The target is a DUF7009 family protein from Dyella.

Target sequence: MRVQLEGQSLRLRIDENELARLLEGGSADNRTSLPDGHVEMQQVSLSPRIEWRRESTVLHISLPESEVRALSERLPTRDGLQFSLSTPSGETLQIMFDVDVRDSARKRLHKSSGGDVS

Starting nanobody (VHH), numbered sequentially along the chain: QVQLVESGGGLVQPGGSLRLSCAASGFHFYLSAMTWVRQAPGKGPEWIATIYGRGKAQKADSTKGRFTISRDNAKNTLYLQMTSLKPEDTALYYCARVLGLDEDYIDYDYRGPGTQVTVSS

Here is the predicted structure of the unmutated complex.
Amino acid sequence: MRVQLEGQSLRLRIDENELARLLEGGSADNRTSLPDGHVEMQQVSLSPRIEWRRESTVLHISLPESEVRALSERLPTRDGLQFSLSTPSGETLQIMFDVDVRDSARKRLHKSSGGDVS
Amino acid sequence: QVQLVESGGGLVQPGGSLRLSCAASGFHFYLSAMTWVRQAPGKGPEWIATIYGRGKAQKADSTKGRFTISRDNAKNTLYLQMTSLKPEDTALYYCARVLGLDEDYIDYDYRGPGTQVTVSS
Repeated sequence: MRVQLEGQSLRLRIDENELARLLEGGSADNRTSLPDGHVEMQQVSLSPRIEWRRESTVLHISLPESEVRALSERLPTRDGLQFSLSTPSGETLQIMFDVDVRDSARKRLHKSSGGDVS
Repeated sequence: QVQLVESGGGLVQPGGSLRLSCAASGFHFYLSAMTWVRQAPGKGPEWIATIYGRGKAQKADSTKGRFTISRDNAKNTLYLQMTSLKPEDTALYYCARVLGLDEDYIDYDYRGPGTQVTVSS
């Protein structure tokens, strides 16, 4: 899983294998070992509602299963899910979740515009 | 390693029927939209139909009502049911994994080698 934090924006980006794992009841993870010996971990899983929970060095983020399943049914898409969580200070964290577009050599077909069916 | 293998082609008389299969492996088939494409000798590729992971489909007007795309996600298999076949349906038929699509275009990354369909009296 790719995790990108910039100010009050958090982007979670997964691939197809990670999406399959989430839909099967598993998790998508990110782990960073730091020069001071600490480990930063983020774990994404599915639940009925969006949840945010920090336990020691692990950030647990639960995303709504219904919305993630609906996104999976629209693949391929560049669209993602967006959630807003309030902070105790009254700020808002924007959480963006999307599935990577595959970076492979692509070929293009023109769909028939349709002619009159004779 | 993504692999797509078509089967079910052959020689058939006009008005006949065939069912093409595309066996998929090396990716999460149920998450991928899939498409059927045909190519006649000396012609460019022609889009036939596309099906989303959960079974919503789009069809080209030229074969609408005669050709039906379907999938079996438990068997990792894509199908094309062809009926009322005509000599102009003679082509190499192949399946492809869809990367992107809109109203006018389909982008794909992998295709199979294809299966030949020949319609002649």

All structures and binding effects here are computed rather than measured, and may be mistaken.

When I106T is introduced in CDR3, the predicted complex is weaker than that of the starting design, which serves as the reference until a candidate improves on it. Binder I106 makes a backbone hydrogen bond with target L109 and rests against target K111. With threonine, the binder has no reliable placement, possibly because the shorter, polar side chain covers less of the lysine's hydrocarbon stem.

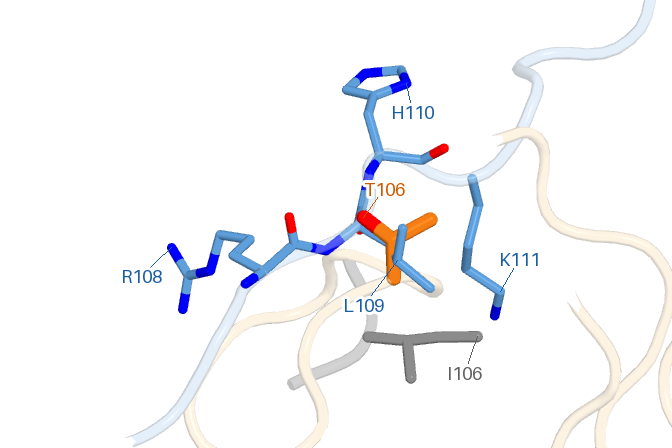
I106T laid onto the reference pose near target L109 and K111, with the old side chain gray, the new one orange and target residues blue. Only one of the repeated predictions is pictured each time, with dashes for its possible hydrogen bonds; a bond that most other predictions lack is treated as absent in the text.

With L31I in CDR1, predicted binding deteriorates relative to the reference. Binder L31 lies against L19 and A20 on a target helix, whereas the isoleucine candidate settles into no dependable pose. Both side chains are hydrophobic and equal in size, so the position of the branch probably matters.

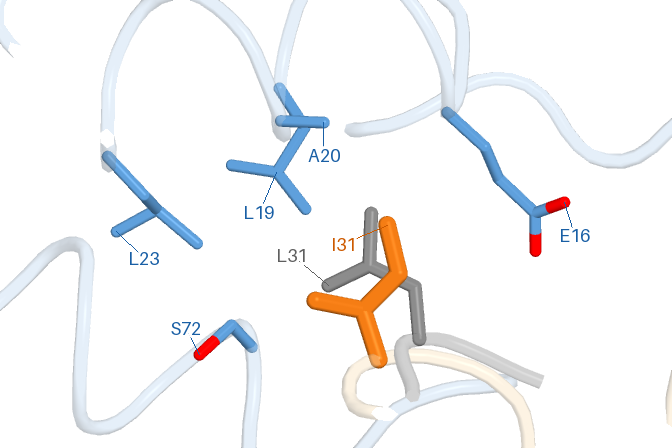
L31I beside target E16, L19, A20, L23 and S72.

The binder is altered by L99Y in CDR3, and its modelled grip loosens. Binder L99 sits against target R102 and R106, but the tyrosine candidate cannot be placed with confidence. A rigid aromatic ring may be too bulky for the space beside these arginines.

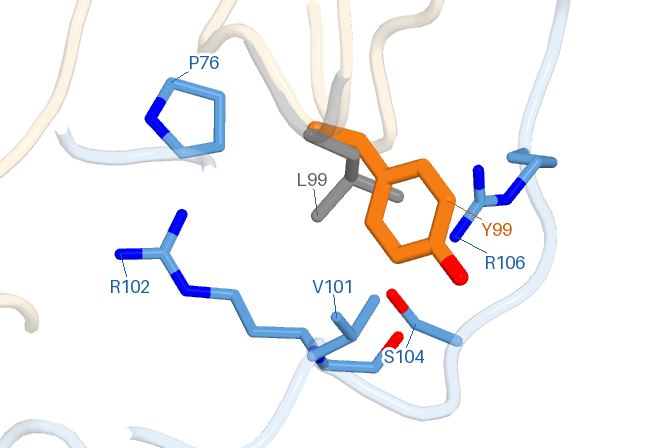
L99Y laid onto the reference pose near target P76, R102 and R106.

For Y108Q in CDR3, the binding outlook is likely negative. Binder Y108 pairs its backbone with that of target K107 and also lies against that residue. Glutamine could offer the same backbone bond, yet no convincing complex emerges, suggesting that the ring helps hold this segment in place.

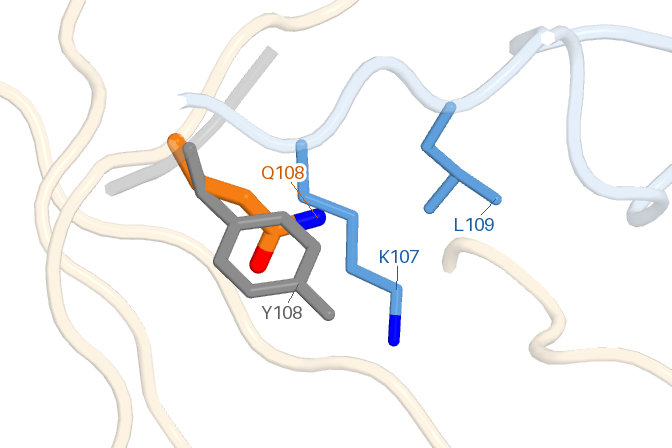
Y108Q beside target K107 and L109.

The predicted affinity of L99Q is an improvement over the reference. Where leucine leaned on target R102 and R106, glutamine only grazes target P76, V101, R102 and S104, while binder D107 gains close contact with target R108. A flexible, polar side chain may suit these charged surroundings better than leucine or tyrosine, although such light contacts do not establish the cause. This candidate becomes the reference.

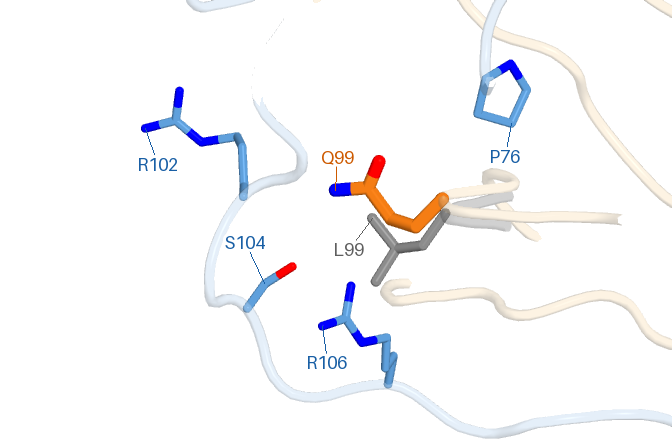
L99Q among target P76, R102, S104 and R106.

When L101I is applied in CDR3, contact with the target should strengthen. Both leucine and isoleucine rest on target P76, but binder Y52 now also meets target L75. The change in branching may seat the binder better against this target loop. L101I joins L99Q in the reference.

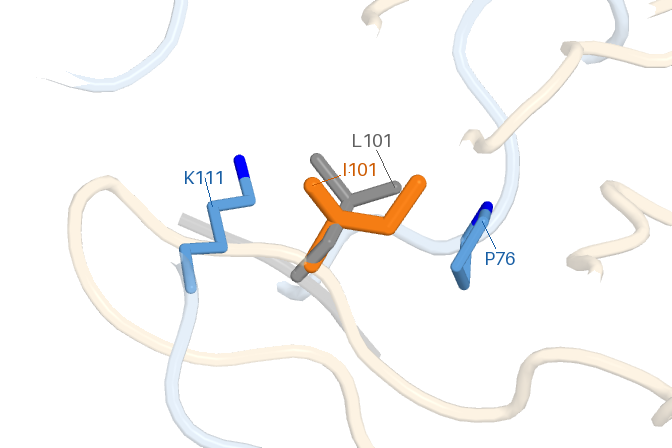
L101I with target P76 and K111.

When R97D is introduced in CDR3, the predicted complex is much weaker. Binder R97 lies against target R102 despite their shared positive charge, so an acid might seem a natural partner, yet aspartate leaves the binder without a reliable pose. Arginines can stack on one another, and the long side chain may also support the CDR3 conformation.

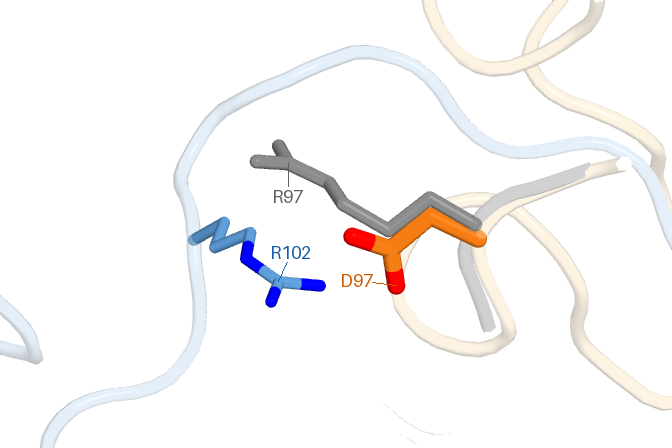
R97D laid onto the reference pose beside target R102.

With D109G in CDR3, predicted binding deteriorates sharply. Binder D109 forms a hydrogen bond with target S104, and the glycine candidate has no well-defined placement. Glycine offers no polar side chain and makes the backbone more flexible, either of which could unsettle the loop.

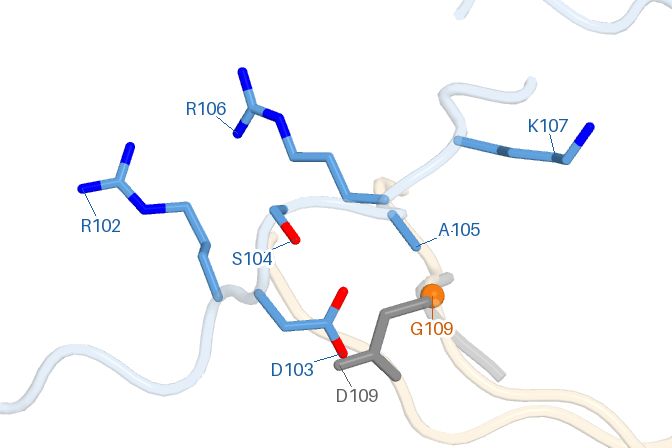
D109G beside target R102 through K107.

The binder is altered by Y30V in CDR1, and its modelled grip loosens greatly. Binder Y30 only brushes target A20, L23 and E24, yet with valine the binding arrangement becomes uncertain. Those faint contacts do not explain so large a loss; the ring may instead help shape CDR1.

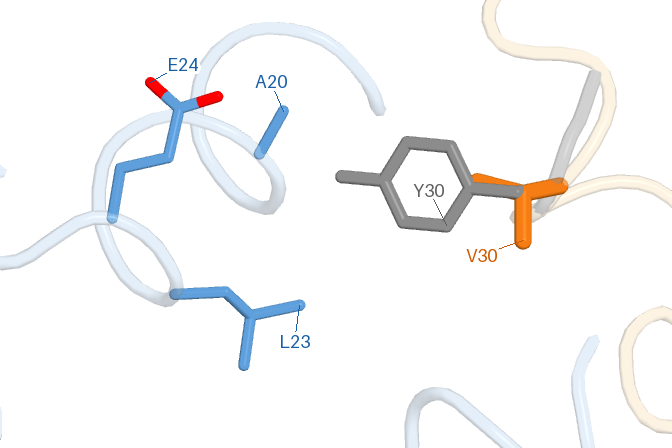
Y30V near target A20, L23 and E24.

For Y30N, the binding outlook is likely strongly negative. Tyrosine's light touch on the target again gives way to an uncertain pose. Since neither a small hydrophobic residue nor a small polar one substitutes, size or aromatic character probably matters, and the reference keeps Y30.

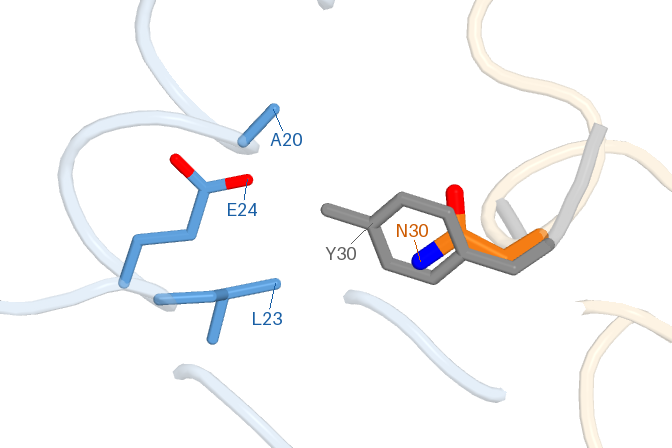
Y30N near target A20, L23 and E24.

The predicted affinity of R54G, in CDR2, is a large improvement over the reference. Binder R54 lies against target E73 and forms a salt bridge with it. Glycine gives that up for a hydrogen bond between the two backbones. Its small size and conformational freedom probably let CDR2 approach more closely, which can be worth more than an exposed charge pair. The reference now carries R54G/L99Q/L101I.

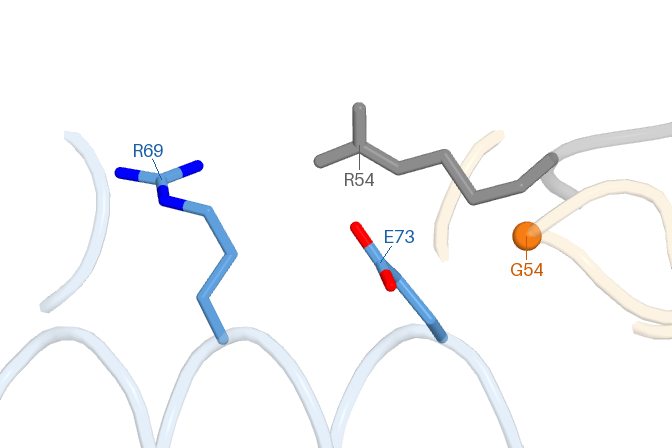
R54G with target R69 and E73.

When S32A is applied in CDR1, binding should persist about unchanged. The hydrogen bond from binder S32 to target R102 disappears, and alanine finds no lasting partner. Meanwhile, binder D109 gains a salt bridge to target R102 and binder L31 reaches target S72, which may offset the loss. The replacement is not carried forward.

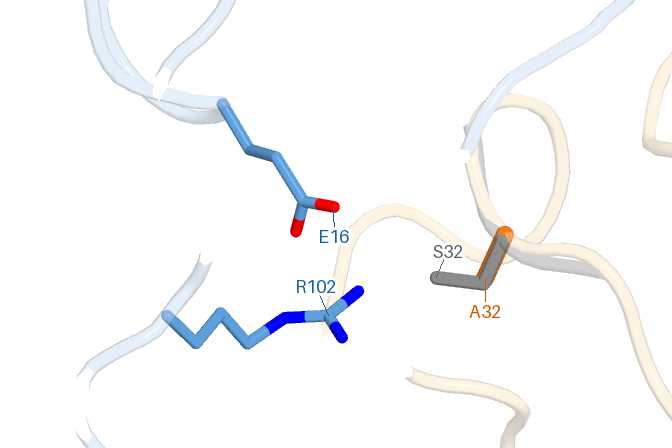
S32A with target E16 and R102.

When D109I is introduced, the predicted complex is weaker. Isoleucine trades the hydrogen bond to target S104 for contact with target D103, A105 and R106. Binder S32 and R97 both leave target R102 for target E16, and binder Q99 bonds to the backbone of target V101. The new contacts apparently do not make up for the original polar arrangement.

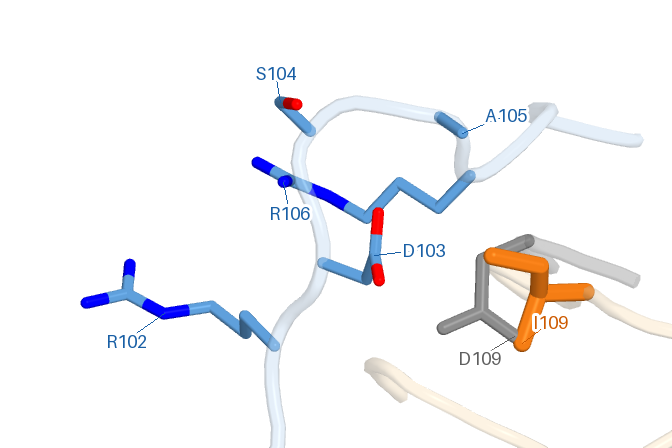
D109I beside target R102 through R106.

With Y52D in CDR2, predicted binding deteriorates sharply. Tyrosine spans target R74 and L75, whereas aspartate keeps only the R74 contact. Binder G53 gains a backbone hydrogen bond with target E73, but losing the ring's hydrophobic surface seems to outweigh both that bond and any attraction between the acid and the arginine.

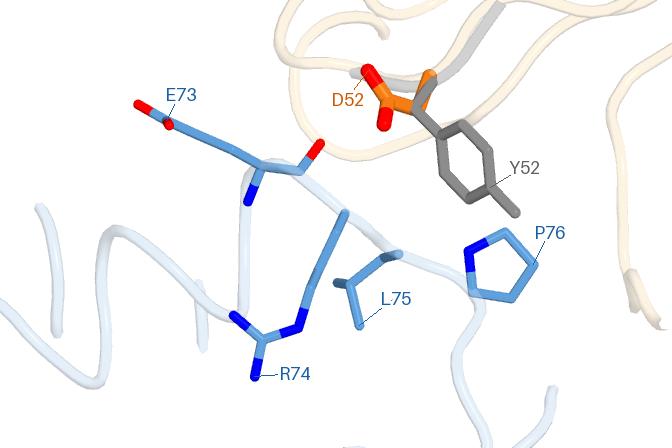
Y52D beside target E73, R74, L75 and P76.

The binder is altered by Y105D in CDR3, and its modelled grip stays about as it was. Tyrosine lies against target R108 and H110; aspartate still meets the arginine and forms a hydrogen bond with the histidine. Binder D104 also gains a backbone hydrogen bond to target H110. Polar bonding appears to stand in for the ring here, and the reference retains Y105.

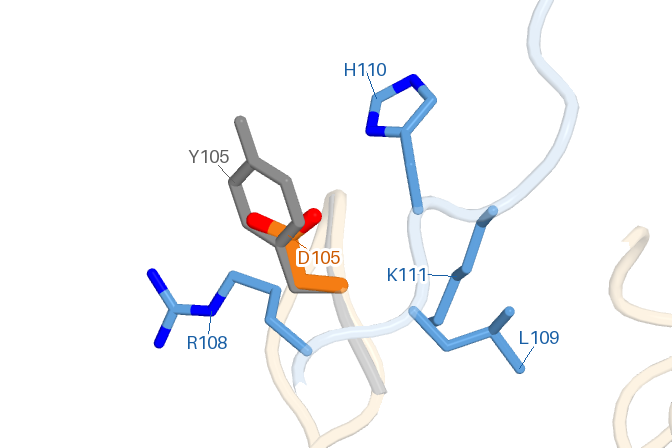
Y105D beside target R108, L109, H110 and K111.

For D109W, the binding outlook is likely strongly negative. Tryptophan rests on target D103 and loses the bond to target S104, while binder S32 and R97 again let go of target R102. Binder R97 gains a salt bridge to target E16 and binder W47 meets target L109, apparently without compensating. Together with glycine and isoleucine, this suggests that position 109 needs a compact hydrogen-bonding side chain.

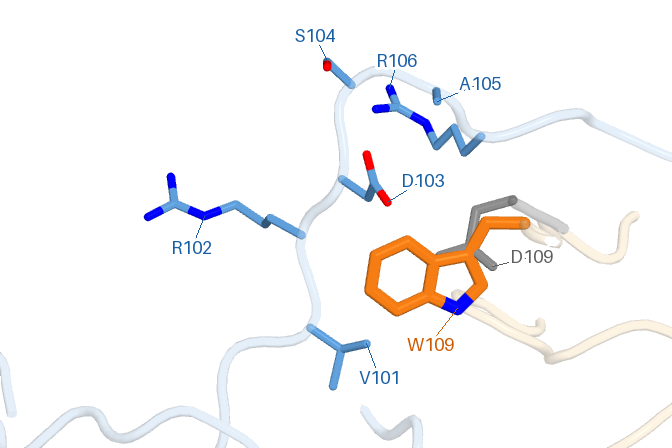
D109W beside target V101 through R106.

The predicted affinity of I106Q is a steep decline from the reference. Glutamine keeps both the backbone bond with target L109 and the contact with target K111, so the contacts do not explain the result. As threonine also fares poorly, the hydrophobic bulk of isoleucine may be what counts.

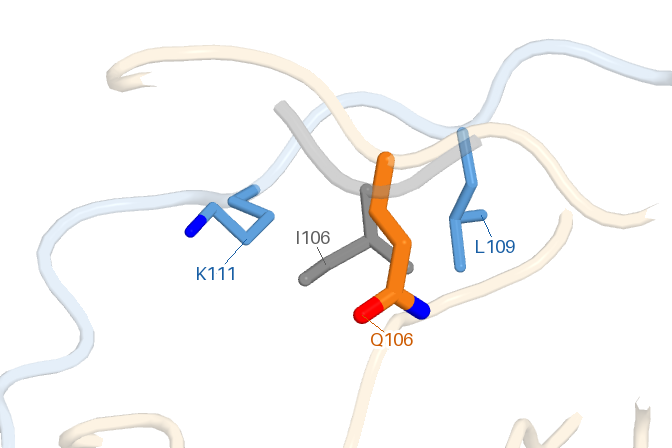
I106Q with target L109 and K111.

The best candidate overall is R54G/L99Q/L101I, which has a confidently modelled interface and is predicted to bind far better than the starting design.

Final sequence: QVQLVESGGGLVQPGGSLRLSCAASGFHFYLSAMTWVRQAPGKGPEWIATIYGGGKAQKADSTKGRFTISRDNAKNTLYLQMTSLKPEDTALYYCARVQGIDEDYIDYDYRGPGTQVTVSS

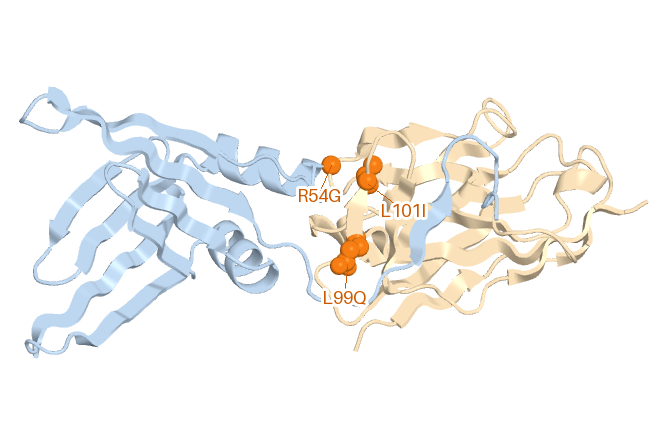
The whole final complex, with the target pale blue, the binder pale orange and the replacements R54G/L99Q/L101I as orange spheres.

The predictions favor a binder whose CDR3 runs along the target's K107 to K111 segment, with backbone hydrogen bonds from binder D104, I106 and Y108. Side chains still matter there: binder position 106 prefers hydrophobic isoleucine and 108 an aromatic ring, while 105 accepts tyrosine or aspartate. Binder D107 forms salt bridges with target R106 and R108, and framework residues V37, P45, W47 and Q58 meet target L109 or K111, though no replacement tests these positions.

Around target R102 and S104, the favored binder residues are arginine at 97, flexible polar glutamine at 99 and aspartate at 109, with serine or alanine tolerated at 32. Against target E73 to P76, they are glycine at 54 for a backbone bond, tyrosine at 52 and isoleucine at 101. Near target L19 and A20, they are tyrosine at 30 and leucine at 31.

The predictions argue against shrinking the binder's tyrosines at 30, 52 and 108, making 106 polar, placing an aromatic ring at 99, or removing the polar side chain at 109. They also caution against choosing by charge alone, since acids at 52 and 97 fare badly beside target arginines, while giving up the salt bridge at 54 brings the largest predicted gain.